User: The target is a DUF327 domain-containing protein from Clostridia.

Target sequence: MRVSLSPEFGLPKDLLIHKEQSGQKFSEQLNVAEKTHLKYQMDLEFNAINEIGQRLCKKMLLKDLKEYRQRIAEFLKICISQGFSFKENYFQTRYGRSKVLSMIKIVNQKLIDLAQELLLENRDSLKVMALVDEISGLLLDIYA

Starting nanobody, numbered sequentially: EVQLVESGGGLVQAGGSLRLSCVASGIDFENSVLAWYRQPPGNERDWVATIVRTVTKYADSVKGRFTVSRDNAKNTLYLQMNSLEPEDTATYYCWDDWNDIWGQGTLVTVSS

Structure prediction before any mutation:
Amino acid sequence: MRVSLSPEFGLPKDLLIHKEQSGQKFSEQLNVAEKTHLKYQMDLEFNAINEIGQRLCKKMLLKDLKEYRQRIAEFLKICISQGFSFKENYFQTRYGRSKVLSMIKIVNQKLIDLAQELLLENRDSLKVMALVDEISGLLLDIYA
Amino acid sequence: EVQLVESGGGLVQAGGSLRLSCVASGIDFENSVLAWYRQPPGNERDWVATIVRTVTKYADSVKGRFTVSRDNAKNTLYLQMNSLEPEDTATYYCWDDWNDIWGQGTLVTVSS
């Protein structure tokens, strides 16, 4: 009936406290904590996408493709808006921005290939697995 | 701006034909999952047909009577409806699966 949210993932109490450090060090810790939190969020979302991808490979249902695509779209929006600061700030240079946009286009093309395969009466599970693996690799290359 | 605009609906006698059009703008039309849906009066939207690149699929209720096609040069999706029956009366919508965008709909009325 009621969904209970577990508090086990509360902020680590010892992360912000008890170095003899000045306010400047505290400010730098907040910047590091913000980056660490963002990376953690992206890792969680990447893992959720891969879990849906595995379900898609196993069940080959269009409803799972819709969820897969929606999560990938949201993931990529975050990558674009945050500039991919985790890995050399690819998005911040003209070359890196162009390369990331090309990879996003390829992800979209593979999602369409996946939709096409799932529409066929005699869909090929090995091709679905290959497409899901390729998408996962591209997403990893974009954000990690 | 992403936009889908349907046209071609109207009143037609049973046994007749209509061709619906859906003009798309602001999307990668060739690499989109596009579909037709219809909403009979007082009912929920029902799936009619889907096209992904060259692969098409139809609901059993329209198979053999309806044909979906597209013109990539005009960014236009078509629904050719033949042998229309009164139960085909509905507002017809096109849908872009990637952007989750619906057109405004075009009304088809089939009289007996």

Reply: Every structure and outcome here is a computed prediction, with no lab measurement behind it.

User: If a variant changing the binder's valine 33 to leucine were built, would it outbind the starting design?

Reply: Probably not; they are predicted to be even. In CDR1, Val33 grazes the target's Ile112 and Ala115. The pose shifts and the longer leucine brushes only Ile112, so the starting design stays.

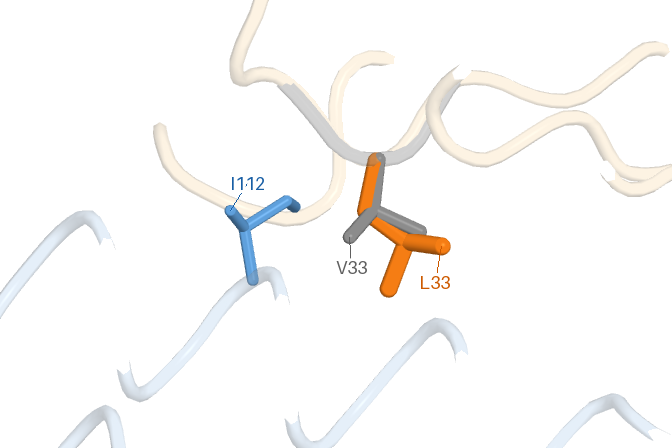
Valine 33 to leucine near target Ile112, with the old side chain gray, the new one orange and the target blue. Each close-up shows one of several predicted models, with close polar atoms joined by dashes; the text counts only contacts that most of the models share.

User: How would you categorise arginine 53 to phenylalanine?

Reply: Strongly affinity-reducing, by prediction. Arg53, in CDR2, lies against the target's Ile112 and Gln116 and forms a salt bridge with its Asp113. Phenylalanine cannot pair with that charge, which may be why no reliable pose emerges.

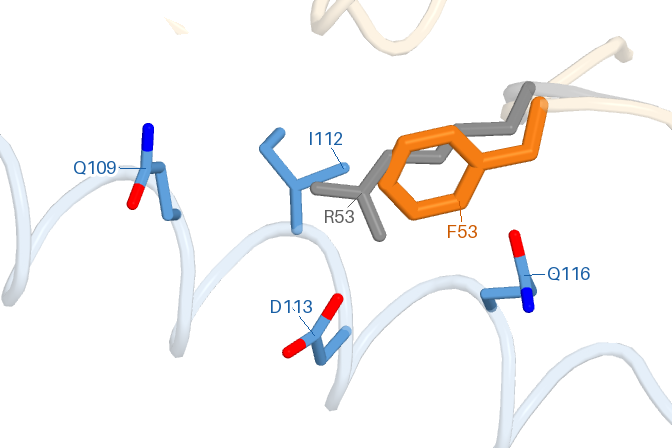
Arginine 53 to phenylalanine, overlaid on the earlier pose by target Ile112, Asp113 and Gln116.

User: Is serine 32 to tyrosine likely to harm binding?

Reply: Yes, it is predicted to. Ser32 in CDR1 skims target Ile112, whereas tyrosine finds no lasting contact. The binder shifts, perhaps to accommodate the ring, and its Asp97 loses a salt bridge to target Arg69.

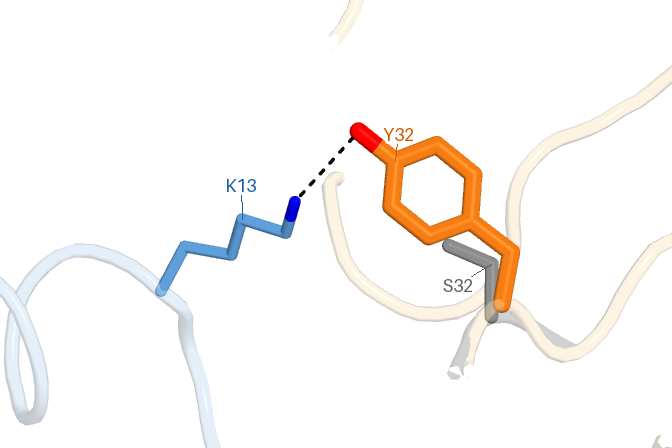
Serine 32 to tyrosine, shown with target Lys13.

User: Would arginine 53 to methionine plus threonine 56 to aspartate beat the best design so far?

Reply: Probably not; it is expected to fall far short. Methionine cannot keep the bridge to target Asp113, and aspartate puts a charge where CDR2's Thr56 grazed target Leu119. Either could be why the binder cannot be placed reliably.

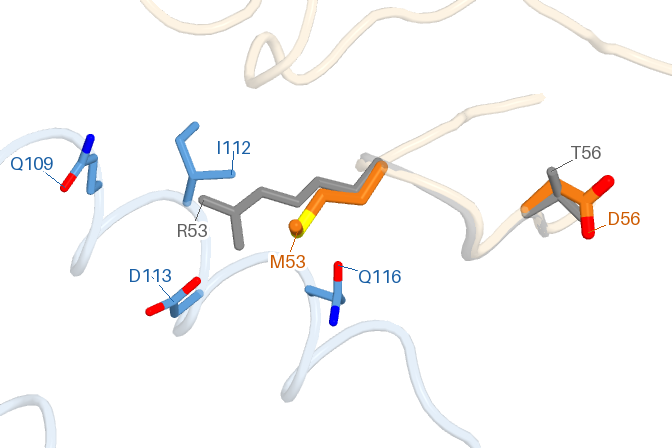
Arginine 53 to methionine and threonine 56 to aspartate, overlaid on the earlier pose by target Ile112 and Asp113.

User: How do you classify valine 52 to lysine with tryptophan 95 to tyrosine?

Reply: As sharply reducing predicted affinity. CDR2's Val52 nestles against the target's Ala115, Gln116 and Leu119, while CDR3's Trp95 rests on its Lys66. The variant has no convincing pose. A long, charged lysine plausibly suits that largely nonpolar patch poorly, but neither replacement is tested alone.

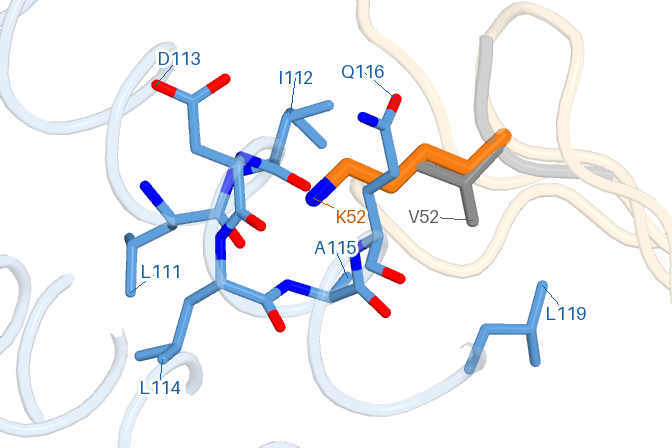
Valine 52 to lysine, overlaid on the earlier pose by target Ala115, Gln116 and Leu119.

User: Is threonine 50 to alanine with arginine 53 to asparagine likely to hurt?

Reply: Yes, the predicted harm is large. Both CDR2 side chains shorten, probably giving up Thr50's packing on target Leu119 and Arg53's bridge to target Asp113, though there is no trustworthy pose to inspect.

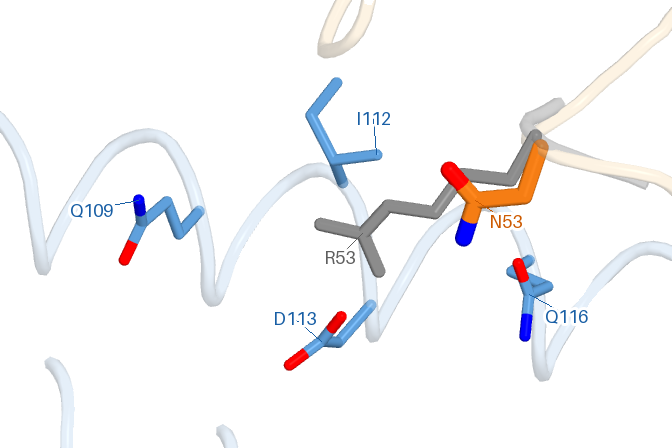
Arginine 53 to asparagine, overlaid on the earlier pose by target Ile112, Asp113 and Gln116.

User: If built, would aspartate 28 to isoleucine plus aspartate 97 to threonine bind better?

Reply: Most likely yes, the predictions say, and both carry forward. In CDR1, Asp28 had no stable partner, but the nonpolar Ile28 meets target Pro7. In CDR3, Thr97 gives up aspartate's salt bridge and backbone hydrogen bond to target Arg69 and just brushes Lys66. As the pose shifts, binder Trp98 trades the target's Leu111 for Leu65 and Ala115. New hydrophobic packing may outweigh the lost polar bonds, although neither replacement can be credited alone.

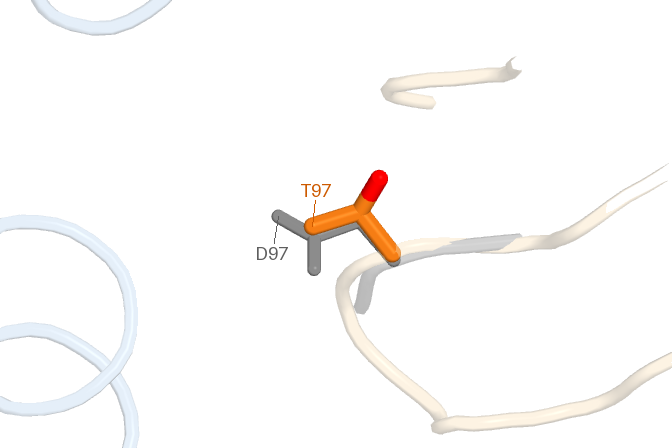
Aspartate 97 to threonine, with no target residue near enough to draw.

User: Which category fits glycine 26 to proline with arginine 53 to lysine?

Reply: Affinity-reducing, as modelled. Pro26 in CDR1 loses glycine's faint contact with target Pro7, and the pose moves. Lys53 still bridges to target Asp113 and lies against Ile112, adding Gln116, so the contacts do not readily explain the decline. Proline's rigidity or lysine's different shape might matter.

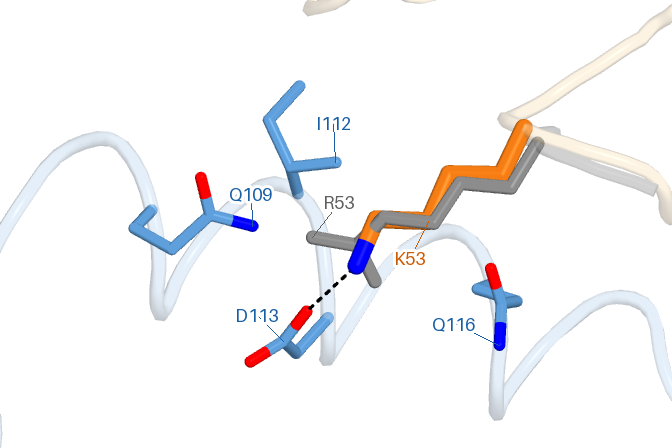
Arginine 53 to lysine beside target Ile112, Asp113 and Gln116.

User: Would asparagine 31 to aspartate with arginine 53 to histidine be harmful?

Reply: Yes, weaker binding is expected. Both positions stay against target Ile112, and CDR1's Asp31 adds a hydrogen bond to target Asn108. However, the bridge to target Asp113 disappears, and in the shifted pose binder Val55 leaves target Leu120. Those losses may outweigh the gains.

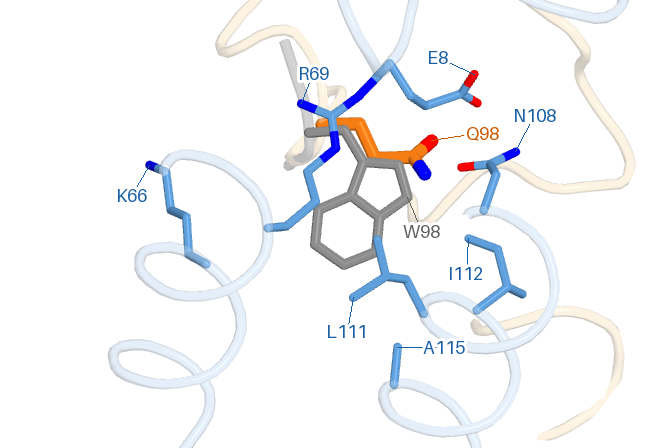
Asparagine 31 to aspartate and arginine 53 to histidine near target Asn108, Ile112 and Asp113.

User: Would tryptophan 98 to glutamine outdo the best design so far?

Reply: Probably not; it is predicted to trail badly. CDR3's Trp98 spreads across the target's Leu65, Arg69, Ile112 and Ala115. A smaller, polar glutamine presumably cannot cover that surface, and no dependable pose is found.

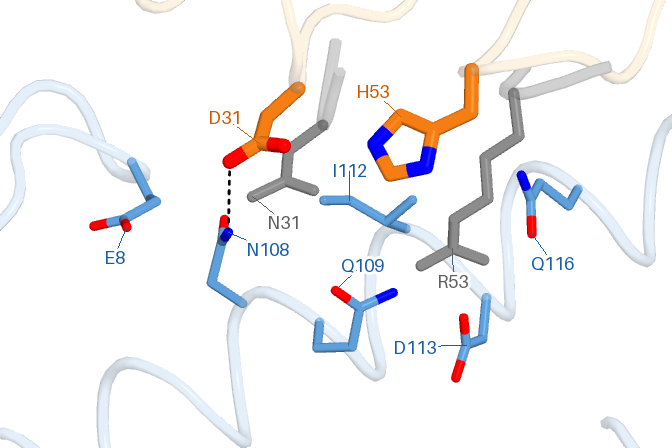
A close-up of the binder near target Glu8, Asn108 and Ile112.

User: How would you categorise serine 32 to alanine with valine 52 to alanine?

Reply: Affinity-enhancing in the predictions, so both are kept. Position 32 swaps a light touch on target Glu8 for one on Ile112. Ala52 retains the target's Ala115 and Gln116 but releases Leu119, while binder Thr54 gains hydrogen bonds to Gln116, including through the backbone. A smaller side chain may let CDR2 settle closer, though the replacements' shares are unknown.

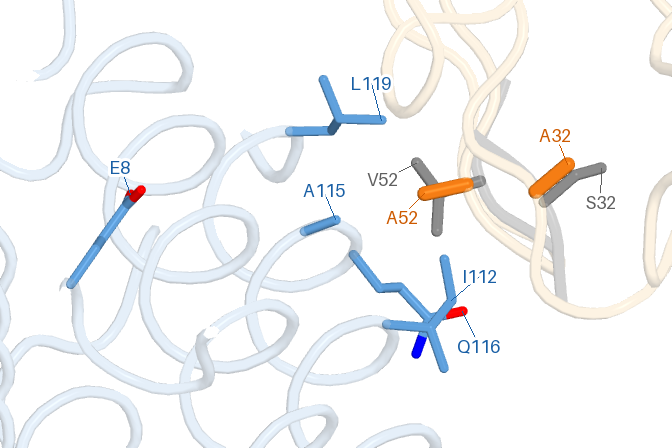
Valine 52 to alanine and serine 32 to alanine near target Glu8, Ile112, Ala115 and Gln116.

User: Is alanine 32 to glycine with arginine 53 to methionine likely to do harm?

Reply: Yes, severe harm is predicted, with no credible pose. Glycine removes the methyl group that grazed target Ile112 and may loosen CDR1, while methionine lacks the charge to pair with target Asp113.

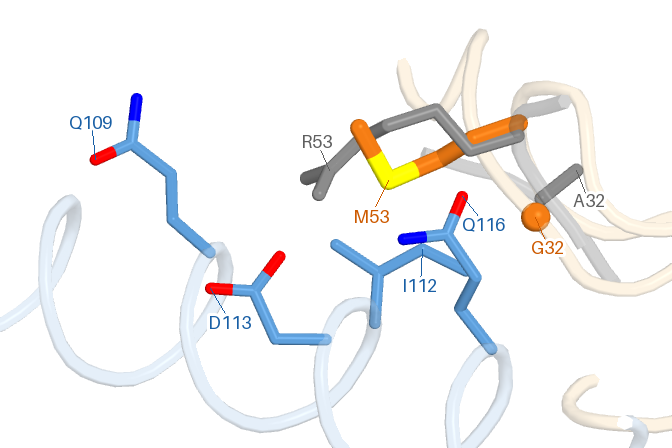
Arginine 53 to methionine and alanine 32 to glycine, overlaid on the earlier pose by target Ile112 and Asp113.

User: Would valine 33 to leucine, made now, beat the best design so far?

Reply: Most likely yes; predicted binding improves, and it is retained. Where valine only skimmed the target's Ile112 and Ala115, leucine packs against both and reaches Leu62. Binder Arg53 also gains a hydrogen bond to the backbone of target Gln109. This replacement was neutral earlier, so the intervening changes seem to have put a hydrophobic patch within its reach.

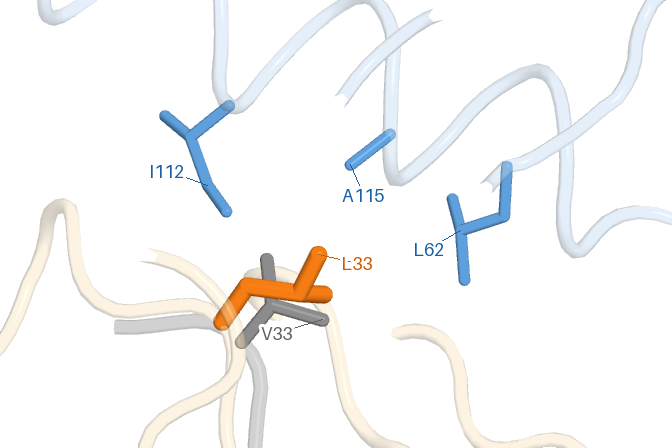
Valine 33 to leucine beside target Leu62, Ile112 and Ala115.

User: How do you classify threonine 54 to proline with valine 55 to methionine?

Reply: As greatly reducing computed affinity. In CDR2, Thr54 hydrogen-bonds to target Gln116, and Val55 sits against the target's Gln116, Leu119 and Leu120. Proline has neither a hydroxyl nor a backbone NH, and methionine may be too long; without a reliable pose, both remain suspects.

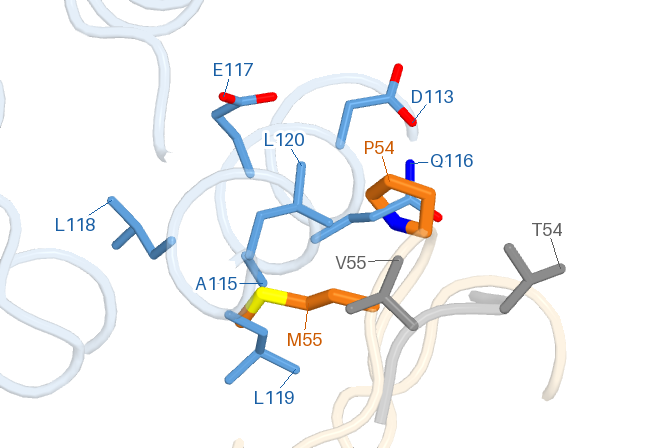
Valine 55 to methionine and threonine 54 to proline, overlaid on the earlier pose by target Gln116, Leu119 and Leu120.

User: Would valine 55 to glycine damage binding?

Reply: Yes, heavily, according to the prediction. Glycine has no side chain to cover the target's Gln116, Leu119 and Leu120, and the binder finds no settled position. This lone replacement suggests that valine's packing, or its restraint of the loop, matters greatly.

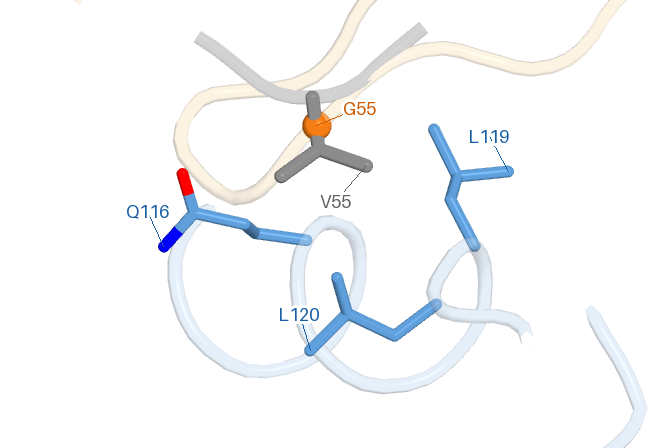
Valine 55 to glycine, overlaid on the earlier pose by target Gln116, Leu119 and Leu120.

User: If built, would the lysine 57 to tryptophan variant come out ahead?

Reply: Probably not; far weaker binding is expected. CDR2's Lys57 lies along target Leu119. A rigid, bulky ring may not fit where that flexible chain does, and no convincing complex emerges.

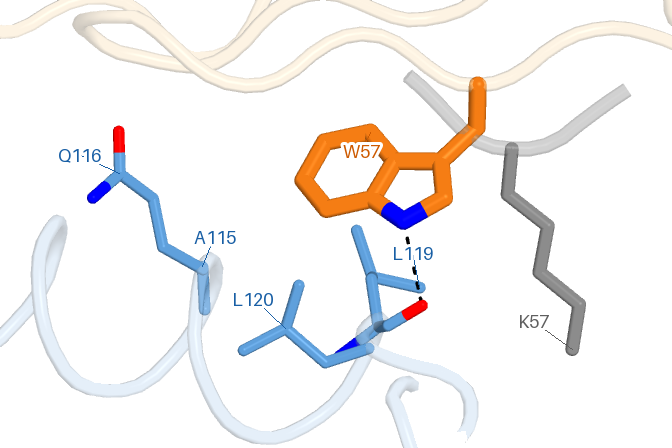
Lysine 57 to tryptophan with target Ala115, Gln116, Leu119 and Leu120.

User: Which category fits isoleucine 51 to asparagine with valine 55 to isoleucine?

Reply: Affinity-neutral, as modelled, so neither is adopted. In CDR2, position 51 still only grazes target Leu119, and Ile55, branched like valine, keeps the target's Gln116, Leu119 and Leu120. Backbone hydrogen bonds linking binder Arg53 to target Gln109 and binder Thr54 to target Gln116 vanish without evident net cost.

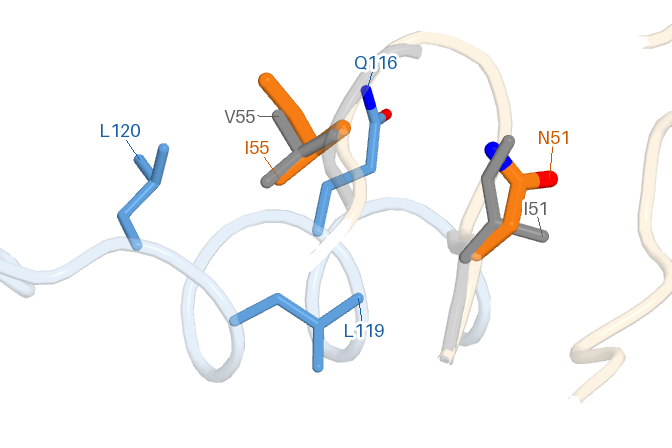
Valine 55 to isoleucine and isoleucine 51 to asparagine near target Gln116, Leu119 and Leu120.

User: Which design is best overall?

Reply: The one combining aspartate 28 to isoleucine, serine 32 to alanine, valine 33 to leucine, valine 52 to alanine and aspartate 97 to threonine. It is predicted to bind far better than the start, with a confidently modelled interface.

Final sequence: EVQLVESGGGLVQAGGSLRLSCVASGIIFENALLAWYRQPPGNERDWVATIARTVTKYADSVKGRFTVSRDNAKNTLYLQMNSLEPEDTATYYCWDTWNDIWGQGTLVTVSS

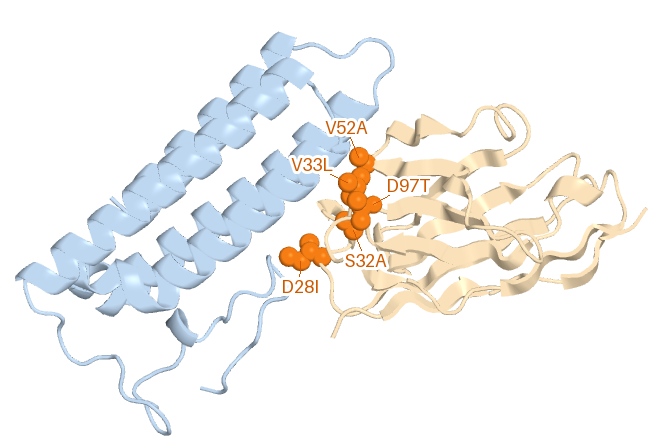
The final complex, with the target pale blue, the binder pale orange and changed side chains as orange spheres.

User: What does this target want from a binder?

Reply: The predictions favor nonpolar cover along the target's helical face at Ile112, Ala115 and Leu119. Binder Leu33 and the broad ring of Trp98 link that face to the target's Leu62 and Leu65. A branched hydrophobic residue at binder position 55 covers target Leu119 and Leu120, with binder Thr50 and Lys57 also meeting Leu119, while binder Ile28 reaches target Pro7 and Glu8.

Around this, they favor polar pairings: binder Arg53 with target Asp113, Thr54 with target Gln116, and Asp100 with target Lys66. Every variant replacing Arg53 fares worse, even with lysine, though only phenylalanine is tested alone.

Small side chains at binder positions 32 and 52 are favored together. The predictions argue against bulky rings at 32 or 57, against stripping hydrophobic surface from 55 or 98 and, less certainly, against charge at 52 or proline at 54.